Minibinder substitutions against a Myotis SKINT1-like protein

A binder at this site had to cover exposed aromatic and aliphatic side chains on a surface of strands and loops, while accommodating the acidic and basic groups around them. The target was selection and upkeep of intraepithelial T-cells protein 1-like from Myotis bats, possibly a single domain of it. All structures were predicted, and every effect on binding was judged from the modelled interface rather than measured.

Target sequence: SERTWHQEPERGQCVWRRGVSVKHISVAFTLKPWSLTSFTEQFTVRSSRSLQVVLVGGHTELSCQLSPPQSAEHMQVGWYRDHYQPISVYKKEKKLSGKSTQNYTNHTVLLKDALGEGKMTLRIHNASITDEGKYHCFFKDGDISEEAVVDLKVA

Starting binder sequence: NKIIKKIKKLLDIIAYIKKKDKNSEEAKIFIDFLKDKIIKLAKSLSSRARKKIIKRLKKILAA

Structure prediction before any mutation:
């Protein structure tokens, strides 16, 4: 059978409930609690280094972390290269029998065990000259997304 | 305008990914990130330019 999933319920969790019969007063009193807070929790993304060097055939790790530190386990996260070439993306999925990670390259591994601390690491094995370039990490929490860049040199 | 040039490039990338990976859940995740990046960049543009970009984005996503 095809994948079946429900959008979040809308009624029983987000609106005022009219629990009494008030026939004499008809007032449209919908407060939009989420619309009253134009702020969402802000964060920035920091790479551990702006420049990383690896020898041909070697391995290296590129790391990014949220500032201030906070859990990223609920976020969409990943790495991409210039010009928006995805390397690895991750989002926790209920309907896909657990976690979902797409790795677009054979020689990289996304390390996710520190997402609870807001940290994400891309491990690159057997580096070649074609691995040289700019690597971007991103964290997206609803409408907020931030990123950082690491320049990888292969020597 | 450098901002509009960046947005056009991002729109082309989204269209390319949809054509190549149209059913991939992971591609949808990355496209969603790129969509938000476009919207964020478009906030600095005139209302007319922003509306054109959003219309184009909706067309690409619906295809």
């Amino acid at each position: 059978s095809e994948r079946t999933w429900h959008q979040e319920p809308e009624r029983g969790q987000c609106v005022w409930r009219r629990g009494v019969s008030v026939k004499h007063i008809s007032v449209a009193f919908t407060l939009k609690p989420w619309s009253l807070t134009s702020f969402t929790e802000q964060f920035t993304v920091r790479s551990s280094r702006s420049l990383q060097v690896v020898l041909v055939g070697g391995h290296t790790e590129l790391s990014c972390q949220l500032s201030p530190p906070q859990s990223a386990e609920h976020m969409q996260v990943g790495w991409y290269r210039d010009h928006y070439q995805p390397i690895s993306v991750y989002k926790k999925e209920k309907k896909l029998s657990g976690k979902s990670t797409q790795n677009y390259t054979n020689h990289t591994v996304l390390l996710k065990d520190a997402l609870g601390e807001g940290k994400m690491t891309l491990r690159i094995h057997n580096a070649s000259i074609t691995d040289e370039g700019k690597y971007h990490c991103f964290f997206k929490d609803g409408d907020i997304s931030e990123e950082a860049v690491v320049d990888l040199k292969v020597a | 305008n450098k901002i509009i040039k960046k947005i056009k490039k991002l729109l082309d990338i989204i269209a390319y990914i949809k054509k190549k990976d149209k059913n991939s859940e992971e591609a949808k995740i990355f496209i969603d990130f790129l969509k938000d990046k476009i919207i964020k960049l478009a906030k600095s543009l005139s209302s007319r330019a922003r509306k054109k970009i959003i219309k184009r984005l909706k067309k690409i996503l619906a295809a």

The binder was a helical protein of 63 residues. Its second helix laid F30 and F33 against target Y80 and F138, while its first helix touched target Y84. Each design was compared with the parent sequence, meaning the best design up to that point. Substitutions always refer to the binder.

The first design was A27G+D32I+L34A, all in helix 2. A27 had grazed target Y104, D32 had formed a salt bridge with target K140, and L34 had rested on target Y84. The predicted effect was negative, and no reliable pose emerged. Lost charge pairing, reduced packing and a helix loosened by glycine could each have contributed.

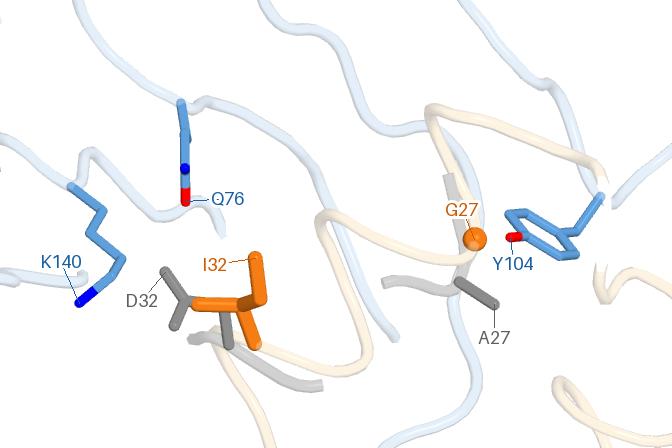
D32I and A27G with target Q76, Y104 and K140, with old side chains in gray, new ones in orange and target residues in blue. In every panel, a dashed line is a polar contact in that particular model; the text counts only contacts that most of the models share.

I17Y changed a helix 1 residue that had made no consistent contact with the target. The modelled interaction got much stronger, and this became the parent sequence. Y17 packed on target P86 and the pose shifted, with binder D36 settling against target K140 and binder F30 leaving target V89. Aromatic rings pack well against proline, and the longer side chain probably bridged a gap that isoleucine could not.

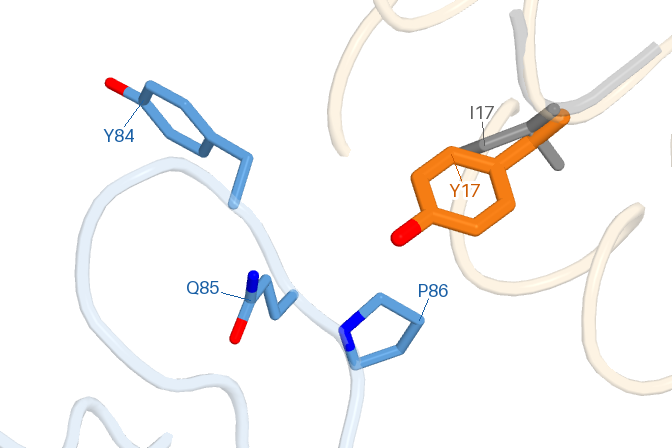
I17Y with target Y84, Q85 and P86.

One turn earlier, I13W replaced an isoleucine that had lain against target Y84. The result was a predicted gain, and the substitution was kept. W13 covered both Y84 and Q85 of the target, while new hydrogen bonds joined binder Y17 to target Q85 and binder D36 to target S145. The broad indole ring may have seated helix 1 more fully.

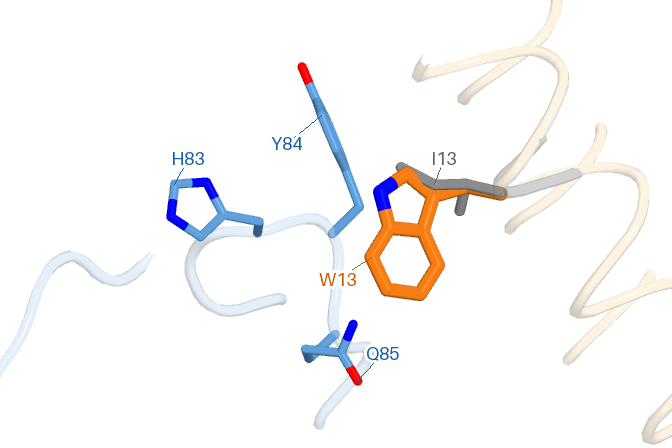
I13W with target H83, Y84 and Q85, the old binder laid onto the new pose.

In L10I+W13V+I39L, the old L10 had touched target Y84, W13 had touched target Y84 and Q85, and I39 had had no regular partner. The predicted interaction was essentially unchanged, so the parent sequence stayed. I10 and V13 both reached Y84, but binder Y17 lost its hydrogen bonds. New packing by binder K9 on target H83 and Y84, and by binder F33 on target E147, may have compensated. Tryptophan was thus dispensable in this combination.

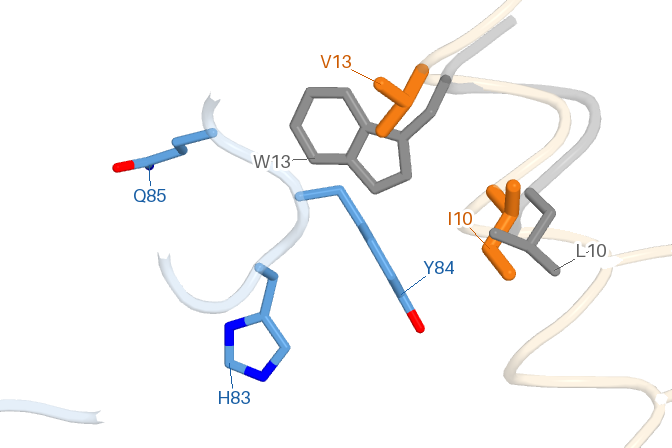
W13V and L10I with target H83, Y84 and Q85.

L10V+F33L+K40T altered both contacting helices. L10 had packed on target Y84, and F33 on target Y80, F138 and S145. K40 had formed a salt bridge with target E146 and a hydrogen bond to the backbone of target S145. The combination was computed to be strongly unfavorable, and the binder could not be placed with confidence. Removing a central ring and a charge pair together was a plausible cause, though their shares were unknown.

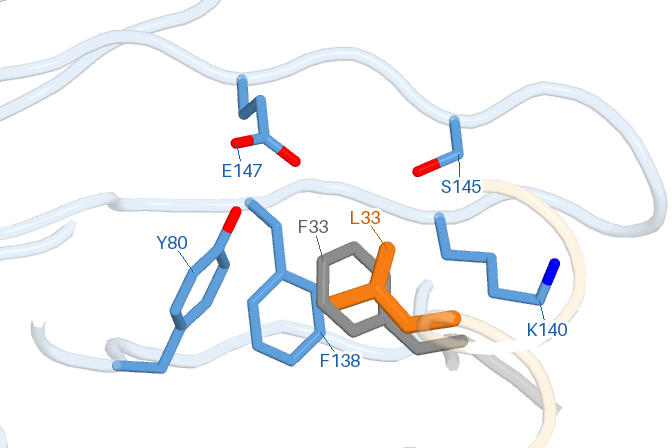
F33L with target Y80, F138, K140, S145 and E147.

Next came E26T+F30H+F33H. E26 had touched target V89, F30 had sat among target Y80, Y84, P86 and F138, and F33 had lain on target Y80, F138 and S145. A large predicted loss followed, with no dependable pose. Histidine is smaller and more polar than phenylalanine, and its nitrogens need hydrogen-bond partners when buried, so it probably suited this hydrophobic patch poorly. The change at position 26 could also have mattered.

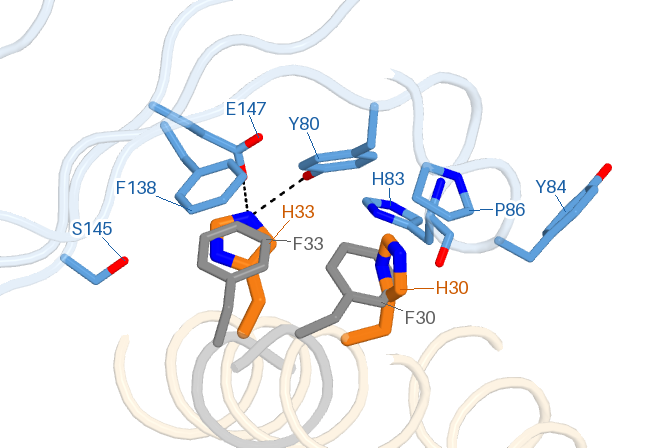
F33H and F30H with target Y80, H83, Y84, P86, F138, S145 and E147.

S24D put a negative charge in the loop before helix 2, where serine had made no lasting target contact. The predicted effect was neutral, and the substitution was not kept. D24 also found no partner, which likely explained the indifference.

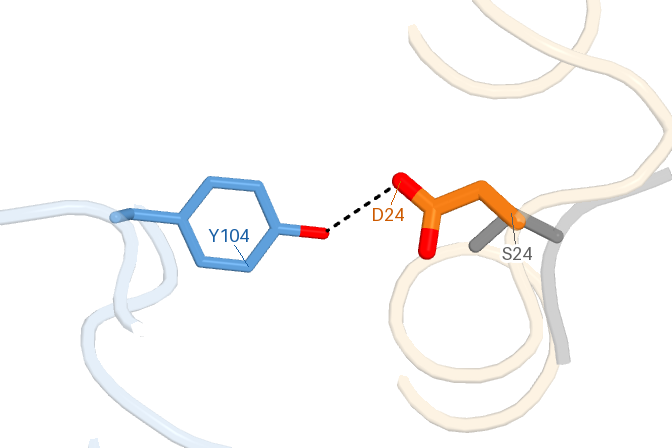
S24D with target Y104.

E25W+I29S+L34V changed residues that had packed on target K94 (E25), on target Q76, V89 and K91 (I29), and on target Y84 (L34). The modelled interaction got much weaker, and the pose became uncertain. Serine and valine offered less nonpolar surface than the residues they replaced, and tryptophan removed an acid from beside a lysine. Any of these could have been responsible.

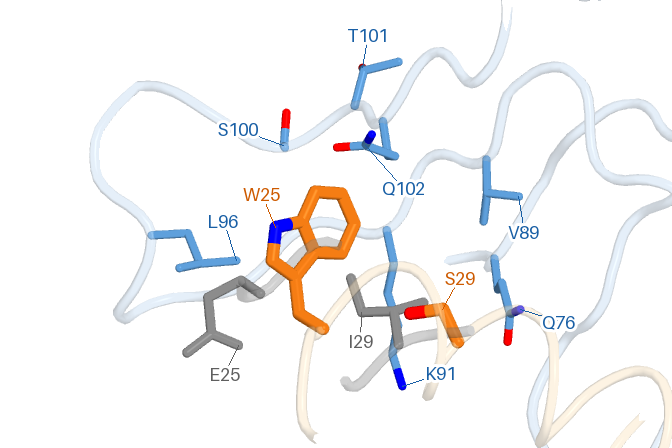
I29S and E25W with target Q76, V89, K91, L96, S100, T101 and Q102.

In E26K+D32N+F33Y, the outgoing residues had contacted target V89 (E26), K140 (D32), and Y80, F138 and S145 (F33). This design was computed to be unfavorable. K26 reached target Q102 and Y104, with a backbone hydrogen bond to the latter. Y33 retained the old packing and added a hydrogen bond to target E147. However, N32 only brushed target Q76 and K140, and binder I29 left Q76. The new polar contacts apparently did not make up for what was disturbed.

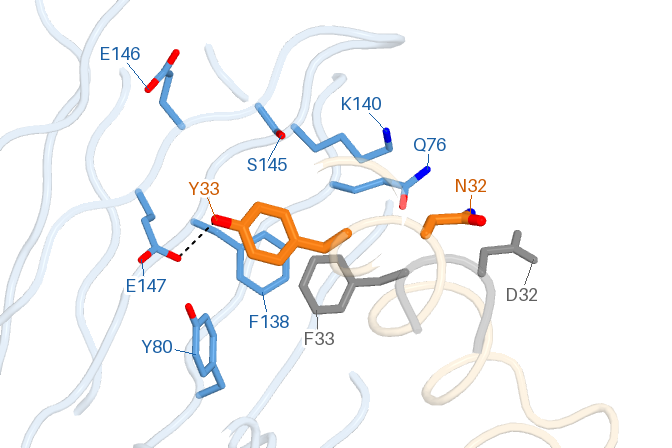
F33Y and D32N with target Q76, Y80, F138, K140, S145, E146 and E147.

E25H+I29V+K40A spanned helix 2. E25 had lain on target K94, I29 on target Q76, V89 and K91, and K40 had bonded to target S145 and E146. The predicted effect was strongly negative. The pose shifted, H25 hydrogen-bonded to target E93, and V29 kept the partners of isoleucine, while A40 lost contact. The missing lysine interactions were a likely contributor, although this design did not isolate them.

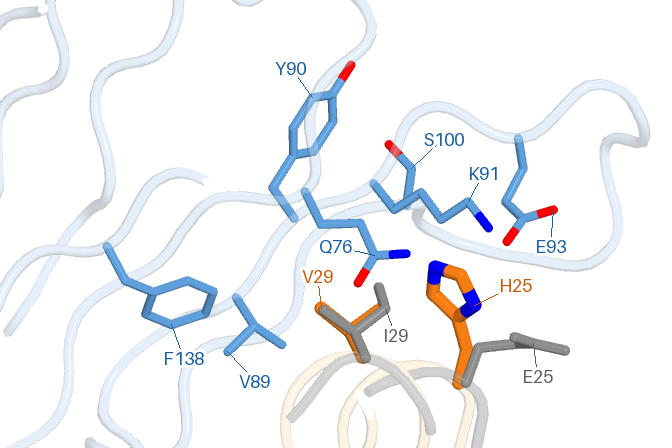
I29V and E25H with target Q76, V89, Y90, K91, E93, S100 and F138.

K40R on its own preserved the charge of the lysine that had paired with target E146 and the S145 backbone. The modelled interaction got weaker. R40 hydrogen-bonded to both backbone and side chain of S145 but formed no salt bridge with E146. Binder D36 lost S145, although binder D32 paired with target K140 and binder F30 regained target V89. The bulkier guanidinium group seemed unable to reproduce the geometry of lysine, so positive charge alone was apparently insufficient.

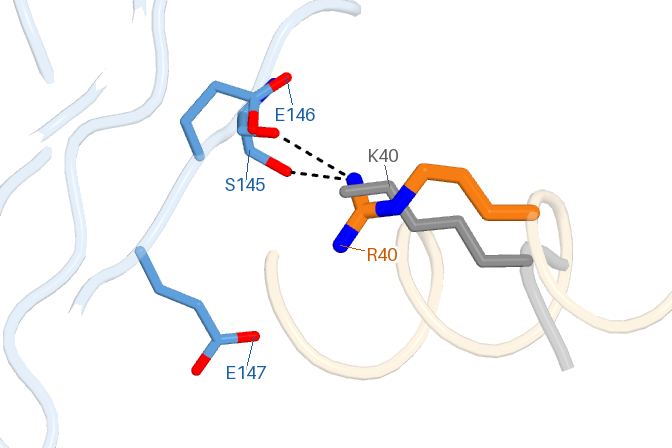
K40R with target S145, E146 and E147.

L10V+S24D+D36V involved L10, which had touched target Y84, the contact-free S24, and D36, which had formed a salt bridge with target K140 and a hydrogen bond with target S145. The design was computed to be favorable and became the parent sequence. V10 stayed on Y84, D24 remained free, and V36 packed on target K140, D143 and S145. Binder Y17 lost its bond to target Q85, and binder D32 came off K140. Valine may have helped by covering the hydrocarbon stem of K140 and removing an acid from near D143. S24D had been neutral alone, but the other substitutions were not separated.

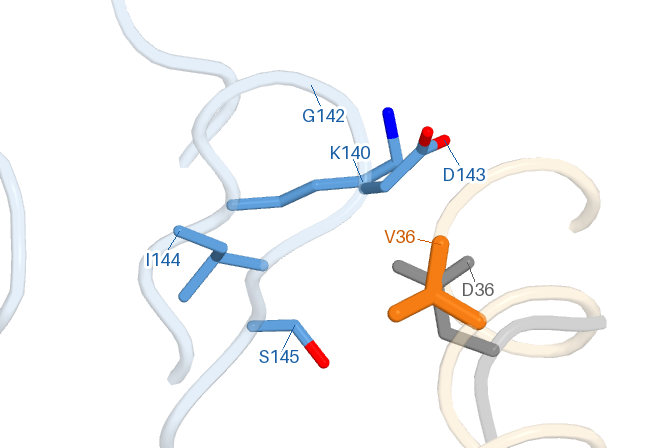
D36V with target K140, G142, D143, I144 and S145.

K59R changed a helix 3 lysine that had not engaged the target. The predicted interaction stayed about level, and the parent sequence was retained. Arginine made no contact either, as expected this far from the interface.

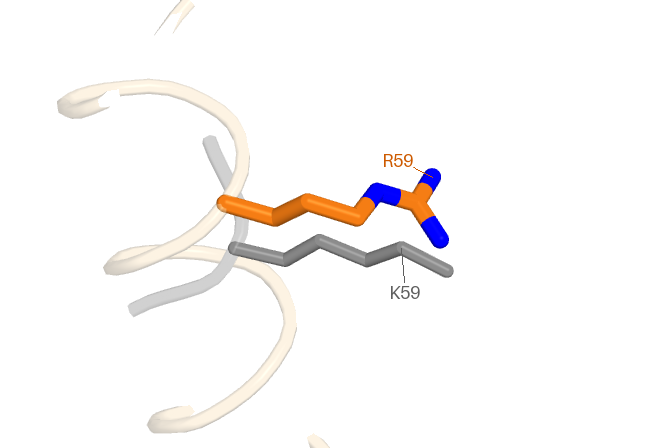
K59R, with no target residue close enough to be drawn.

K40H replaced the lysine that still linked to target E146 and the backbone of target S145. It gave a predicted loss. H40 held no stable contact, though binder E26 gained one with target N103. Histidine is shorter and mostly uncharged at neutral pH, so it probably could not maintain either link.

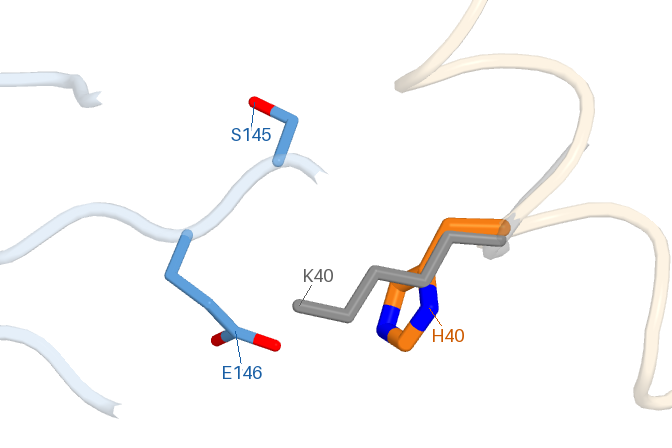
K40H with target S145 and E146.

D21F placed an aromatic ring in the loop after helix 1, where aspartate had had no steady partner. No appreciable change was predicted, and it was not adopted. F21 did not settle on the target, and a new contact between binder E26 and target Y104 seemed to add little.

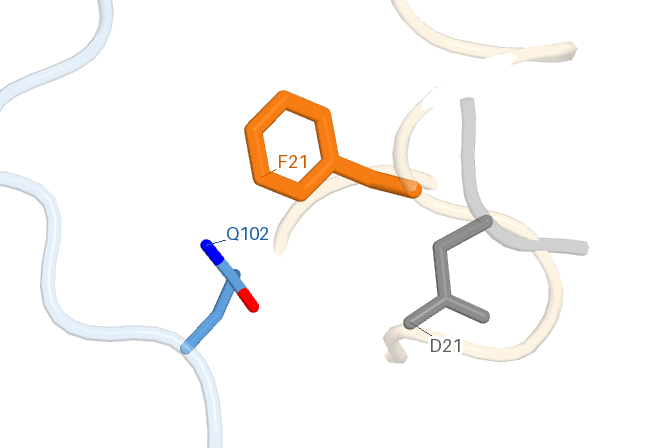
D21F with target Q102.

In K6E+D21F+K52R, K6 of helix 1 had only skimmed target Y84, while D21 and the helix 3 residue K52 had made no regular contact. The predicted effect was positive, and all three were carried forward. E6 packed on Y84 and hydrogen-bonded to it, F21 now touched target T101, and R52 stayed clear. Binder W13 also gained a hydrogen bond to the backbone of target H83. A carboxylate is a good acceptor for a tyrosine hydroxyl, making K6E a plausible source of the gain, but F21 might also have contributed in this setting.

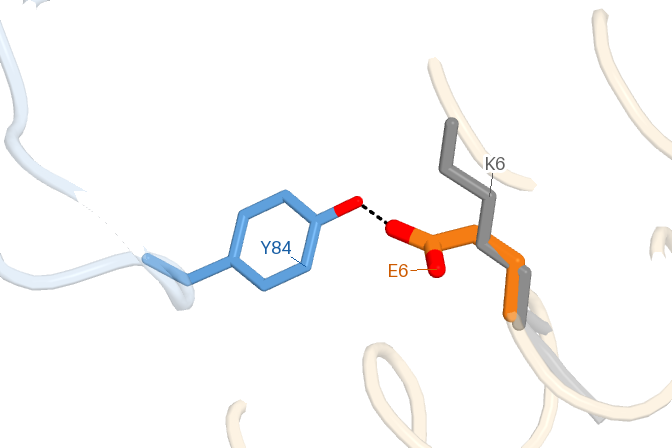
K6E with target Y84.

This design was the best overall, with a confidently modelled interface and a large predicted gain over the start. It carried K6E+L10V+I13W+I17Y+D21F+S24D+D36V+K52R.

Final binder sequence: NKIIKEIKKVLDWIAYYKKKFKNDEEAKIFIDFLKVKIIKLAKSLSSRARKRIIKRLKKILAA

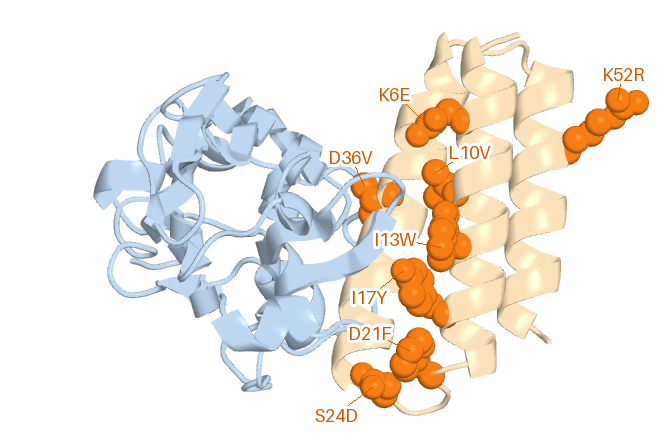
The final complex, with the target in pale blue, the binder in pale orange and side chains that differ from the start as orange spheres.

The predictions favored a binder that kept F30 and F33 on the aromatic patch around target Y80 and F138, flanked by aliphatic I29 near target V89 and L34 on target Y84. Those assignments rested on contacts and combined substitutions. Single substitutions gave firmer support to tyrosine at binder position 17 against target P86, tryptophan at 13 over target Y84 and Q85, and lysine at 40 for target E146 and the S145 backbone. More tentatively, they favored glutamate at 6 and a small aliphatic residue at 10 beside target Y84, and valine at 36 beside target K140 and D143. The changes to avoid, by these predictions, were replacing K40, even with arginine, and combinations that shrank the hydrophobic face of helix 2 or made it more polar. Lone substitutions at binder positions 21, 24 and 59 offered no computed benefit.